Interviewer: The target is a bacterial four helix bundle protein: MSVDKKVFDIRARTFLFSVRIIKLVDKLPRSISSRAIASQIVRSGTSVGANVEEAQNSSSKKEFIRGLTIALKESRETEYWLKLIAGVGLVPKGRLKSLLEENKELIRILTTIVKNAKKN

The starting binder is a nanobody: QVQLVESGGGLVQTGGSLRLSCAASGRPGNIIIMGWFRQAPGKEREFVSSIFPGSGHPFYANSVKGRFTISRDNAKNTVYLQMNSLKAEDTAVYYCAAEMLTRSPGKVPFFKIYWGQGTQVTVSS

This is the structural model for those sequences.
């Protein structure tokens, strides 16, 4: 896969993350439990980027911080679902490795952004 | 004013090496990511490599994986691109870029991408 220019921009990066989550979900088994997990991770995984984008449309510093805090929460929830998918073995481990690493990086980035945004 | 200053470009033969540097000055603020793009004559600017200053985690375009290595020096707000096994296809102007969280008193913070002026890399066969 060619390197995507979007890797650099946090808004584009979280949008790409949403795309990768959707593509992962399309590969999950069709069992009842897998479909339930798919529904949860699609919501949480795509909400990361949605909240990052919405934060740029905020009308106040408090609103910006709240939006990014939600994005961080959603990224942590998404990490949980990815770990659960791996732990159950719903897809081959190698398929999840890079997505899990990207999720961890997004958590670190969002943690830093929220911390710095709260400074005066 | 944030400024990104590139250095290290030049002329090199195929198979050679160059090391690019990019220092962020001015009040580089909250750097989220730094990296390199390049633009060959008549082509669109394309991503080369990036690094997160916090974790040190790098990303590479497929065309440069295994040949280029990005690194950082957080104390100096500087990133380096070690370019080995250079090919004619690597000839381009290389631009440093950084995405930052920009904050001002009384204003909503926002994300902004800053660009350097570029440094020419020419690989002759």
């Amino acid at each position: 896969m060619s390197v995507d220019k979007k890797v650099f921009d946090i808004r584009a990066r979280t949008f790409l993350f949403s795309v990768r989550i959707i593509k992962l979900v399309d590969k999950l088994p069709r069992s009842i439990s897998s479909r339930a997990i798919a529904s949860q991770i699609v919501r949480s995984g795509t909400s990361v980027g949605a909240n990052v984008e919405e934060a740029q449309n905020s009308s106040s510093k408090k609103e910006f911080i709240r939006g990014l805090t939600i994005a961080l929460k959603e990224s942590r929830e998404t990490e949980y679902w990815l770990k659960l998918i791996a732990g159950v073995g719903l897809v081959p481990k190698g398929r999840l490795k890079s997505l899990l690493e990207e999720n961890k990086e997004l958590i670190r980035i969002l943690t830093t952004i929220v911390k710095n945004a709260k400074k005066n | 004013q944030v400024q990104l200053v590139e250095s290290g470009g030049g002329l090199v033969q195929t198979g050679g090496s160059l090391r690019l540097s990019c220092a962020a000055s001015g009040r580089p603020g909250n750097i989220i990511i730094m990296g390199w793009f390049r633009q060959a004559p008549g082509k669109e600017r394309e991503f080369v490599s990036s690094i997160f200053p916090g974790s040190g985690h790098p990303f590479y375009a497929n065309s440069v994986k295994g040949r280029f290595t990005i690194s950082r020096d957080n104390a100096k707000n500087t990133v380096y691109l070690q370019m080995n096994s250079l090919k004619a296809e690597d000839t381009a102007v290389y631009y440093c870029a950084a995405e930052m969280l920009t904050r001002s008193p009384g204003k909503v913070p926002f994300f902004k991408i800053y660009w350097g002026q570029g440094t020419q890399v020419t690989v002759s066969s």

Where do they meet?

Designer: Numbering sequentially along each chain, the binder's CDR3 lies against target Ile10, Phe64 and Ile113, while CDR2 meets target Glu105 and Ile109. Framework and loop residues surround target Phe8. Every structure and shift in binding here is a prediction, not a measurement. Each design is compared with the best so far, the parent sequence.

Interviewer: Imagine a binder differing only by Gly35Ser+Glu99Tyr. How does its affinity compare?

Designer: Predicted affinity is far lower, with no reliable pose. In the parent, Gly35 in CDR1 grazes target Phe8, and Glu99 in CDR3 hydrogen-bonds to the backbone of target Ile10. Larger side chains may crowd this patch, but neither change is isolated.

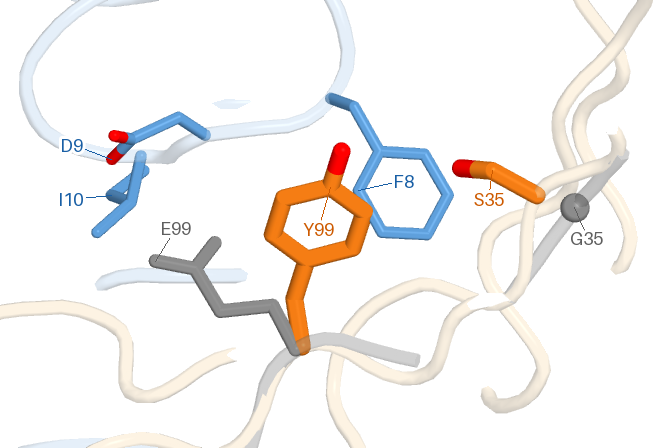
Gly35Ser+Glu99Tyr on the parent's pose, with old side chains gray, new ones orange and target Phe8, Asp9 and Ile10 blue. Each close-up shows one of several predicted models, with close polar atoms joined by dashes; the description keeps to bonds found in a majority of the models.

Interviewer: Does Leu101Lys+Phe111Arg leave affinity intact?

Designer: No, predicted affinity drops sharply, and no convincing complex forms. Both original CDR3 residues rest against target Phe64 and Ile113. Burying positive charges on that hydrophobic surface is probably costly.

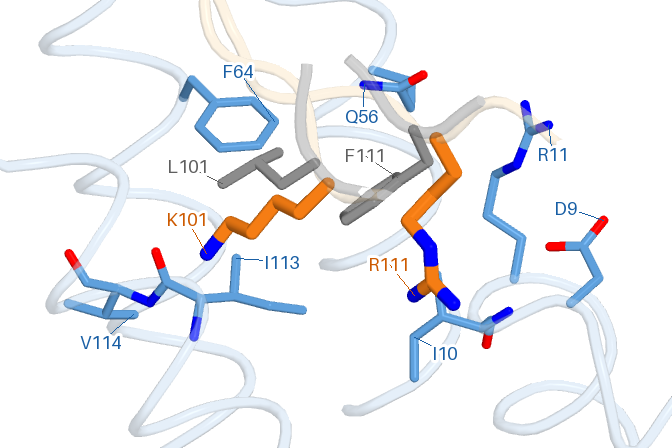
Leu101Lys+Phe111Arg on the parent's pose, near target Ile10, Phe64 and Ile113.

Interviewer: With Phe52Trp, does the binder become less sticky?

Designer: No, it is predicted to be stickier, and this becomes the parent sequence. This CDR2 residue keeps target Ile109 and trades target Arg13 for Arg108. The broader ring plausibly covers more of the helix. Elsewhere, binder Phe111 gains target Leu68, while binder Phe47 loses target Val3.

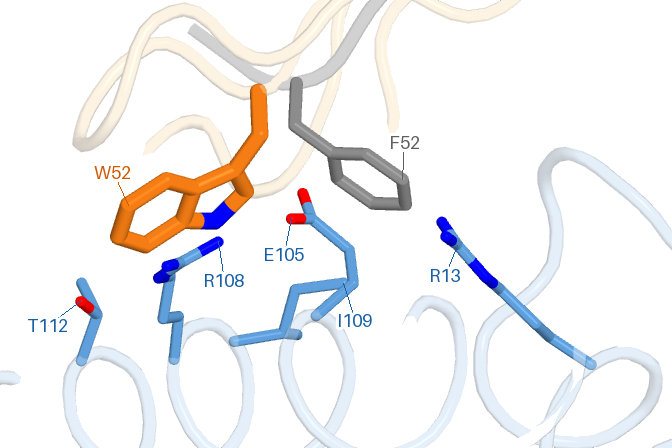
Phe52Trp beside target Arg13, Arg108 and Ile109.

Interviewer: Does Ser50Gly+Leu101Met bring about stronger binding?

Designer: No, modelled binding weakens. Glycine gives up the contact that Ser50 in CDR2 makes with target Phe8, whereas methionine keeps leucine's partners, target Phe64, Asn116 and Ala117. That suggests the lost packing matters, though binder Arg103 also loses its hydrogen bond to target Asn116.

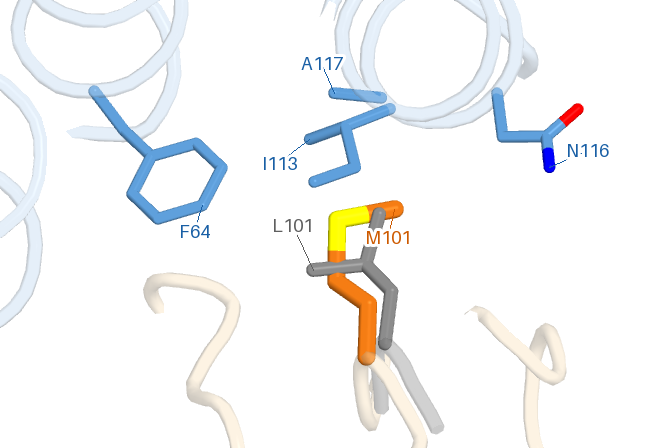
Leu101Met beside target Phe64, Asn116 and Ala117.

Interviewer: Will Gly35Ser+Leu101Ser let the binder engage more strongly?

Designer: No, far less strongly in the prediction, which finds no dependable pose. Serine adds bulk near target Phe8 at position 35 and removes hydrophobic cover from target Phe64 at position 101. Either could be responsible.

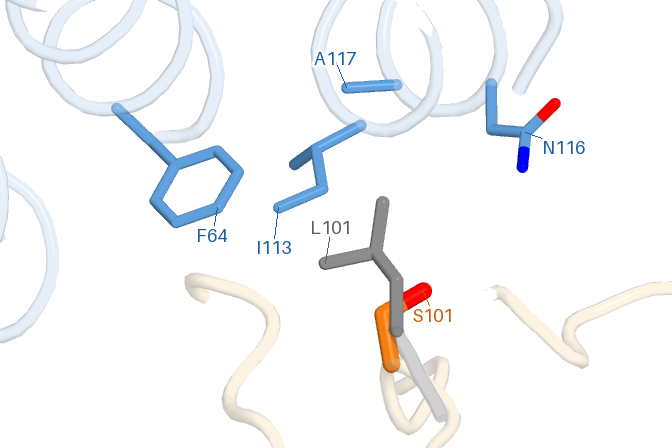
Leu101Ser with target Phe64, Asn116 and Ala117.

Interviewer: Suppose the only difference from the parent is Leu101Gly+Phe111Tyr. What happens to affinity?

Designer: It is computed to be much lower, and the binder's placement is uncertain. Glycine removes a side chain that meets target Phe64, while tyrosine brings a hydroxyl toward target Ile10, Leu68 and Ile113. Both could disrupt hydrophobic packing.

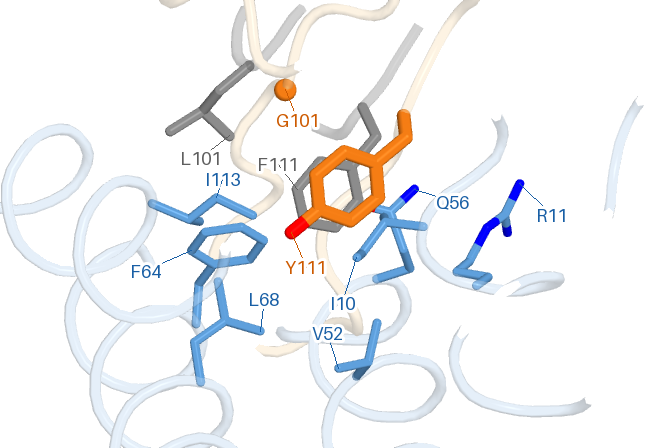
Leu101Gly+Phe111Tyr on the parent's pose, near target Ile10, Phe64, Leu68 and Ile113.

Interviewer: Does affinity survive Gly35Asp?

Designer: No, predicted affinity falls steeply, without a trustworthy pose. Glycine only brushes target Phe8, so its value may be the room it leaves. Aspartate would put both bulk and charge beside that ring, and crowding also fits the designs containing Gly35Ser.

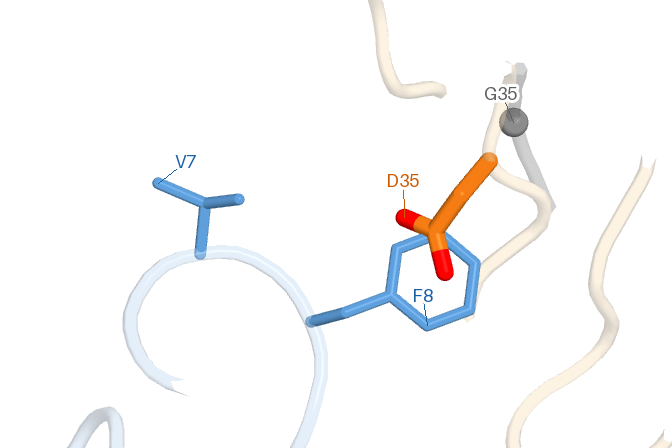
Gly35Asp on the parent's pose, near target Val7 and Phe8.

Interviewer: Is the binder less sticky with Pro109Ala?

Designer: Yes, it is expected to be much less sticky. Proline in CDR3 touches target Lys61 and Phe64, and alanine retains only Phe64. Binder Arg103 also loses hydrogen bonds to the backbone of target Asn116 and Lys119, suggesting that proline's rigidity shapes the wider loop.

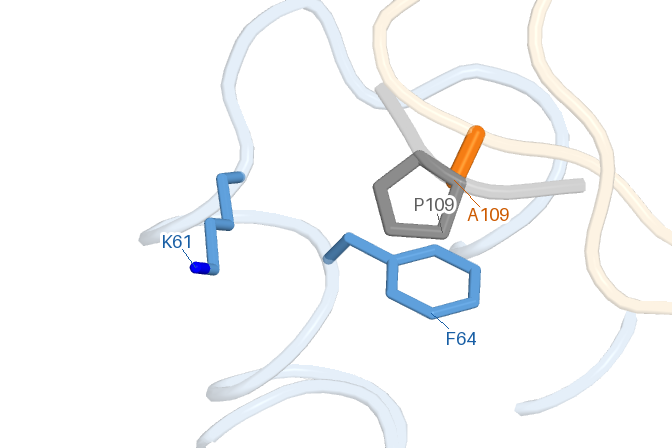
Pro109Ala beside target Lys61 and Phe64.

Interviewer: Does Gly54Ala+Leu101Met strengthen binding?

Designer: Yes, much stronger binding is predicted, and both changes join the parent sequence. Gly54 in CDR2 has no stable contact, but alanine's methyl group reaches target Ile109 and Thr112. Methionine keeps leucine's partners, and binder Trp52 gains target Ile10, although binder Arg103 loses its hydrogen bonds to the target backbone. The alanine packing is a plausible cause, but no design tests it alone.

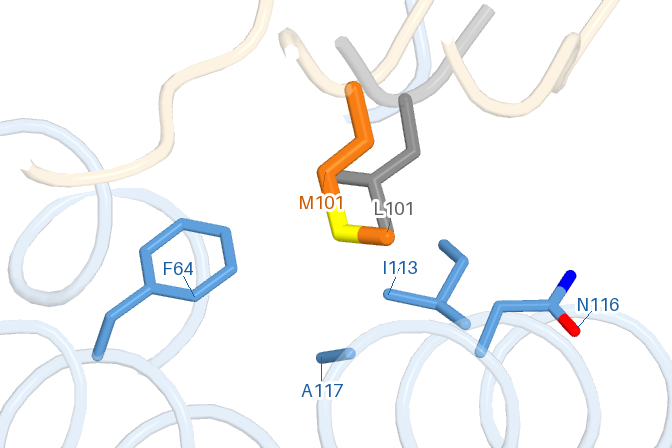
Leu101Met among target Phe64, Ile113, Asn116 and Ala117.

Interviewer: Will Ile33Ser make the binder hold on more strongly?

Designer: No, less strongly, as modelled. Serine in CDR1 still touches target Phe8 and adds a hydrogen bond to its backbone, but that apparently cannot replace isoleucine's hydrophobic bulk. Binder Trp52 also loses target Ile10, and binder Ala54 loses target Ile109.

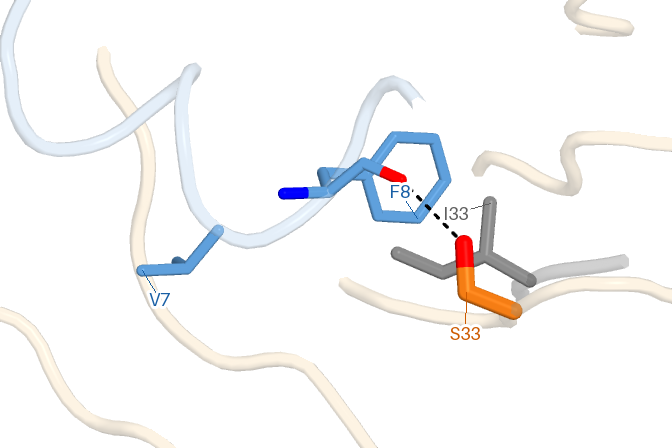
Ile33Ser beside target Val7 and Phe8.

Interviewer: Picture the parent with just Phe111Leu. How does affinity compare?

Designer: Predicted affinity is far lower. Leucine keeps the backbone hydrogen bond to target Gln56 and still touches target Ile113, but loses target Ile10, Phe64 and Leu68. Being hydrophobic seems insufficient here without the ring's reach.

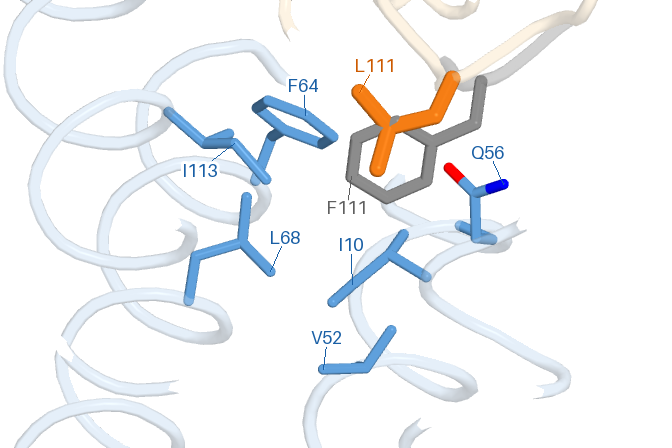
Phe111Leu among target Ile10, Gln56, Phe64, Leu68 and Ile113.

Interviewer: Does Phe59Leu+Phe110Gln preserve affinity?

Designer: No, computed affinity drops. Position 59 in CDR2 exchanges target Lys5 and Arg13 for Val7, and position 110 in CDR3 loses a glancing contact with target Phe64. Aromatic rings can lie along lysine and arginine side chains, so the first loss may matter, but the effects cannot be separated.

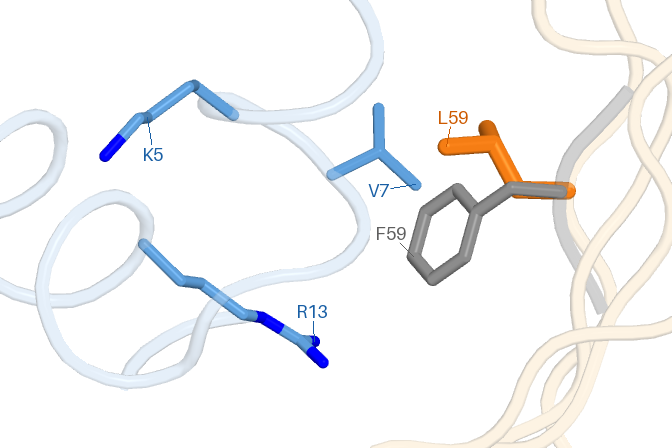
Phe59Leu beside target Lys5, Val7 and Arg13.

Interviewer: Does Ser55Thr make the binder less sticky?

Designer: No, it is predicted to be stickier, and the parent sequence takes this change. Serine in CDR2 hydrogen-bonds to target Glu105, whereas threonine nestles against target Glu105, Arg108 and Ile109. Packing from its extra methyl group probably outweighs the lost bond.

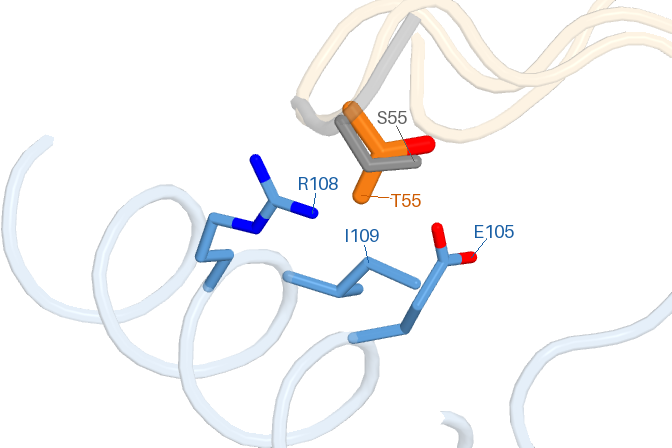
Ser55Thr beside target Glu105, Arg108 and Ile109.

Interviewer: Does Phe111Asn produce stronger binding?

Designer: No, modelled binding weakens greatly, leaving no credible pose. A small polar amide is presumably a poor substitute for a ring spanning target Ile10, Phe64, Leu68 and Ile113.

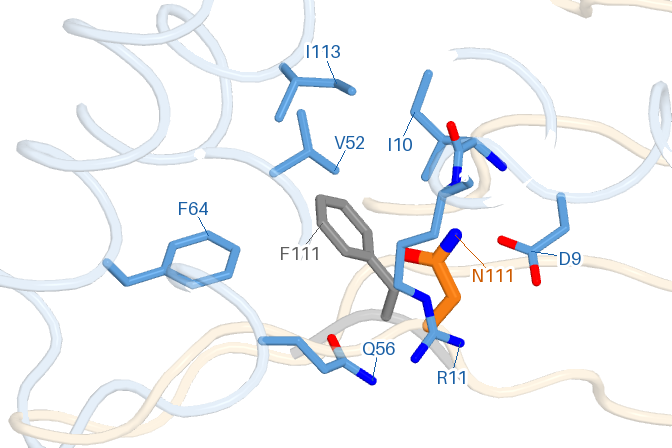
Phe111Asn on the parent's pose, near target Ile10, Gln56, Phe64 and Ile113.

Interviewer: Will His57Ser let the binder engage more strongly?

Designer: No, about as strongly by prediction, so the parent sequence stays. Serine loses histidine's packing against target Glu105 but keeps a hydrogen bond to it, which may be enough at this CDR2 position.

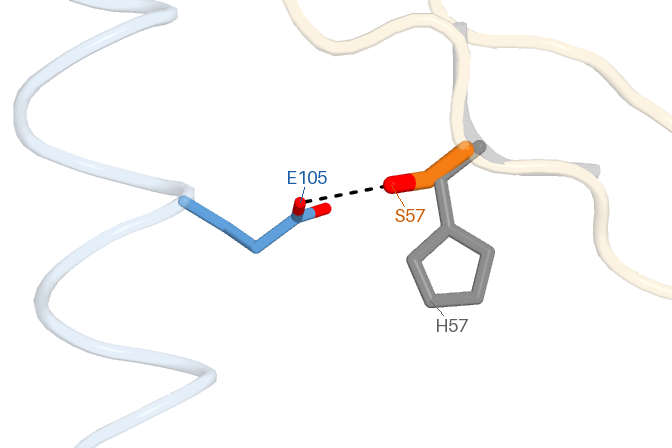
His57Ser beside target Glu105.

Interviewer: Which design comes out best overall?

Designer: Phe52Trp+Gly54Ala+Ser55Thr+Leu101Met, predicted to bind far better than the start: QVQLVESGGGLVQTGGSLRLSCAASGRPGNIIIMGWFRQAPGKEREFVSSIWPATGHPFYANSVKGRFTISRDNAKNTVYLQMNSLKAEDTAVYYCAAEMMTRSPGKVPFFKIYWGQGTQVTVSS

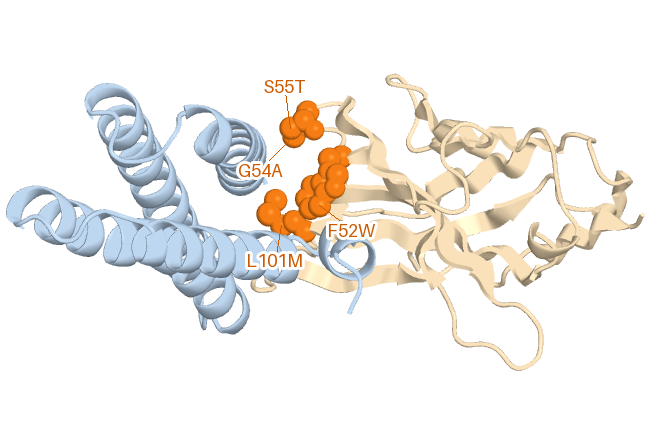
The final complex, with the target pale blue, the binder pale orange and changed side chains as orange spheres.

Interviewer: What does this target want from a binder?

Designer: In CDR3, the predictions favor phenylalanine at 111, proline at 109 and a hydrophobic side chain such as methionine at 101, all gathered around target Phe64. In CDR2, they favor tryptophan at 52 and small, methyl-bearing residues at 54 and 55 against target Ile109, while 57 accepts histidine or serine. Around target Phe8, they favor hydrophobic bulk at binder position 33 and glycine at 35.

They disfavor shrinking the ring at 111 or putting polar and charged groups into these hydrophobic patches. On the weaker evidence of paired changes, they also favor keeping binder Ser50, Phe59, Glu99 and Phe110.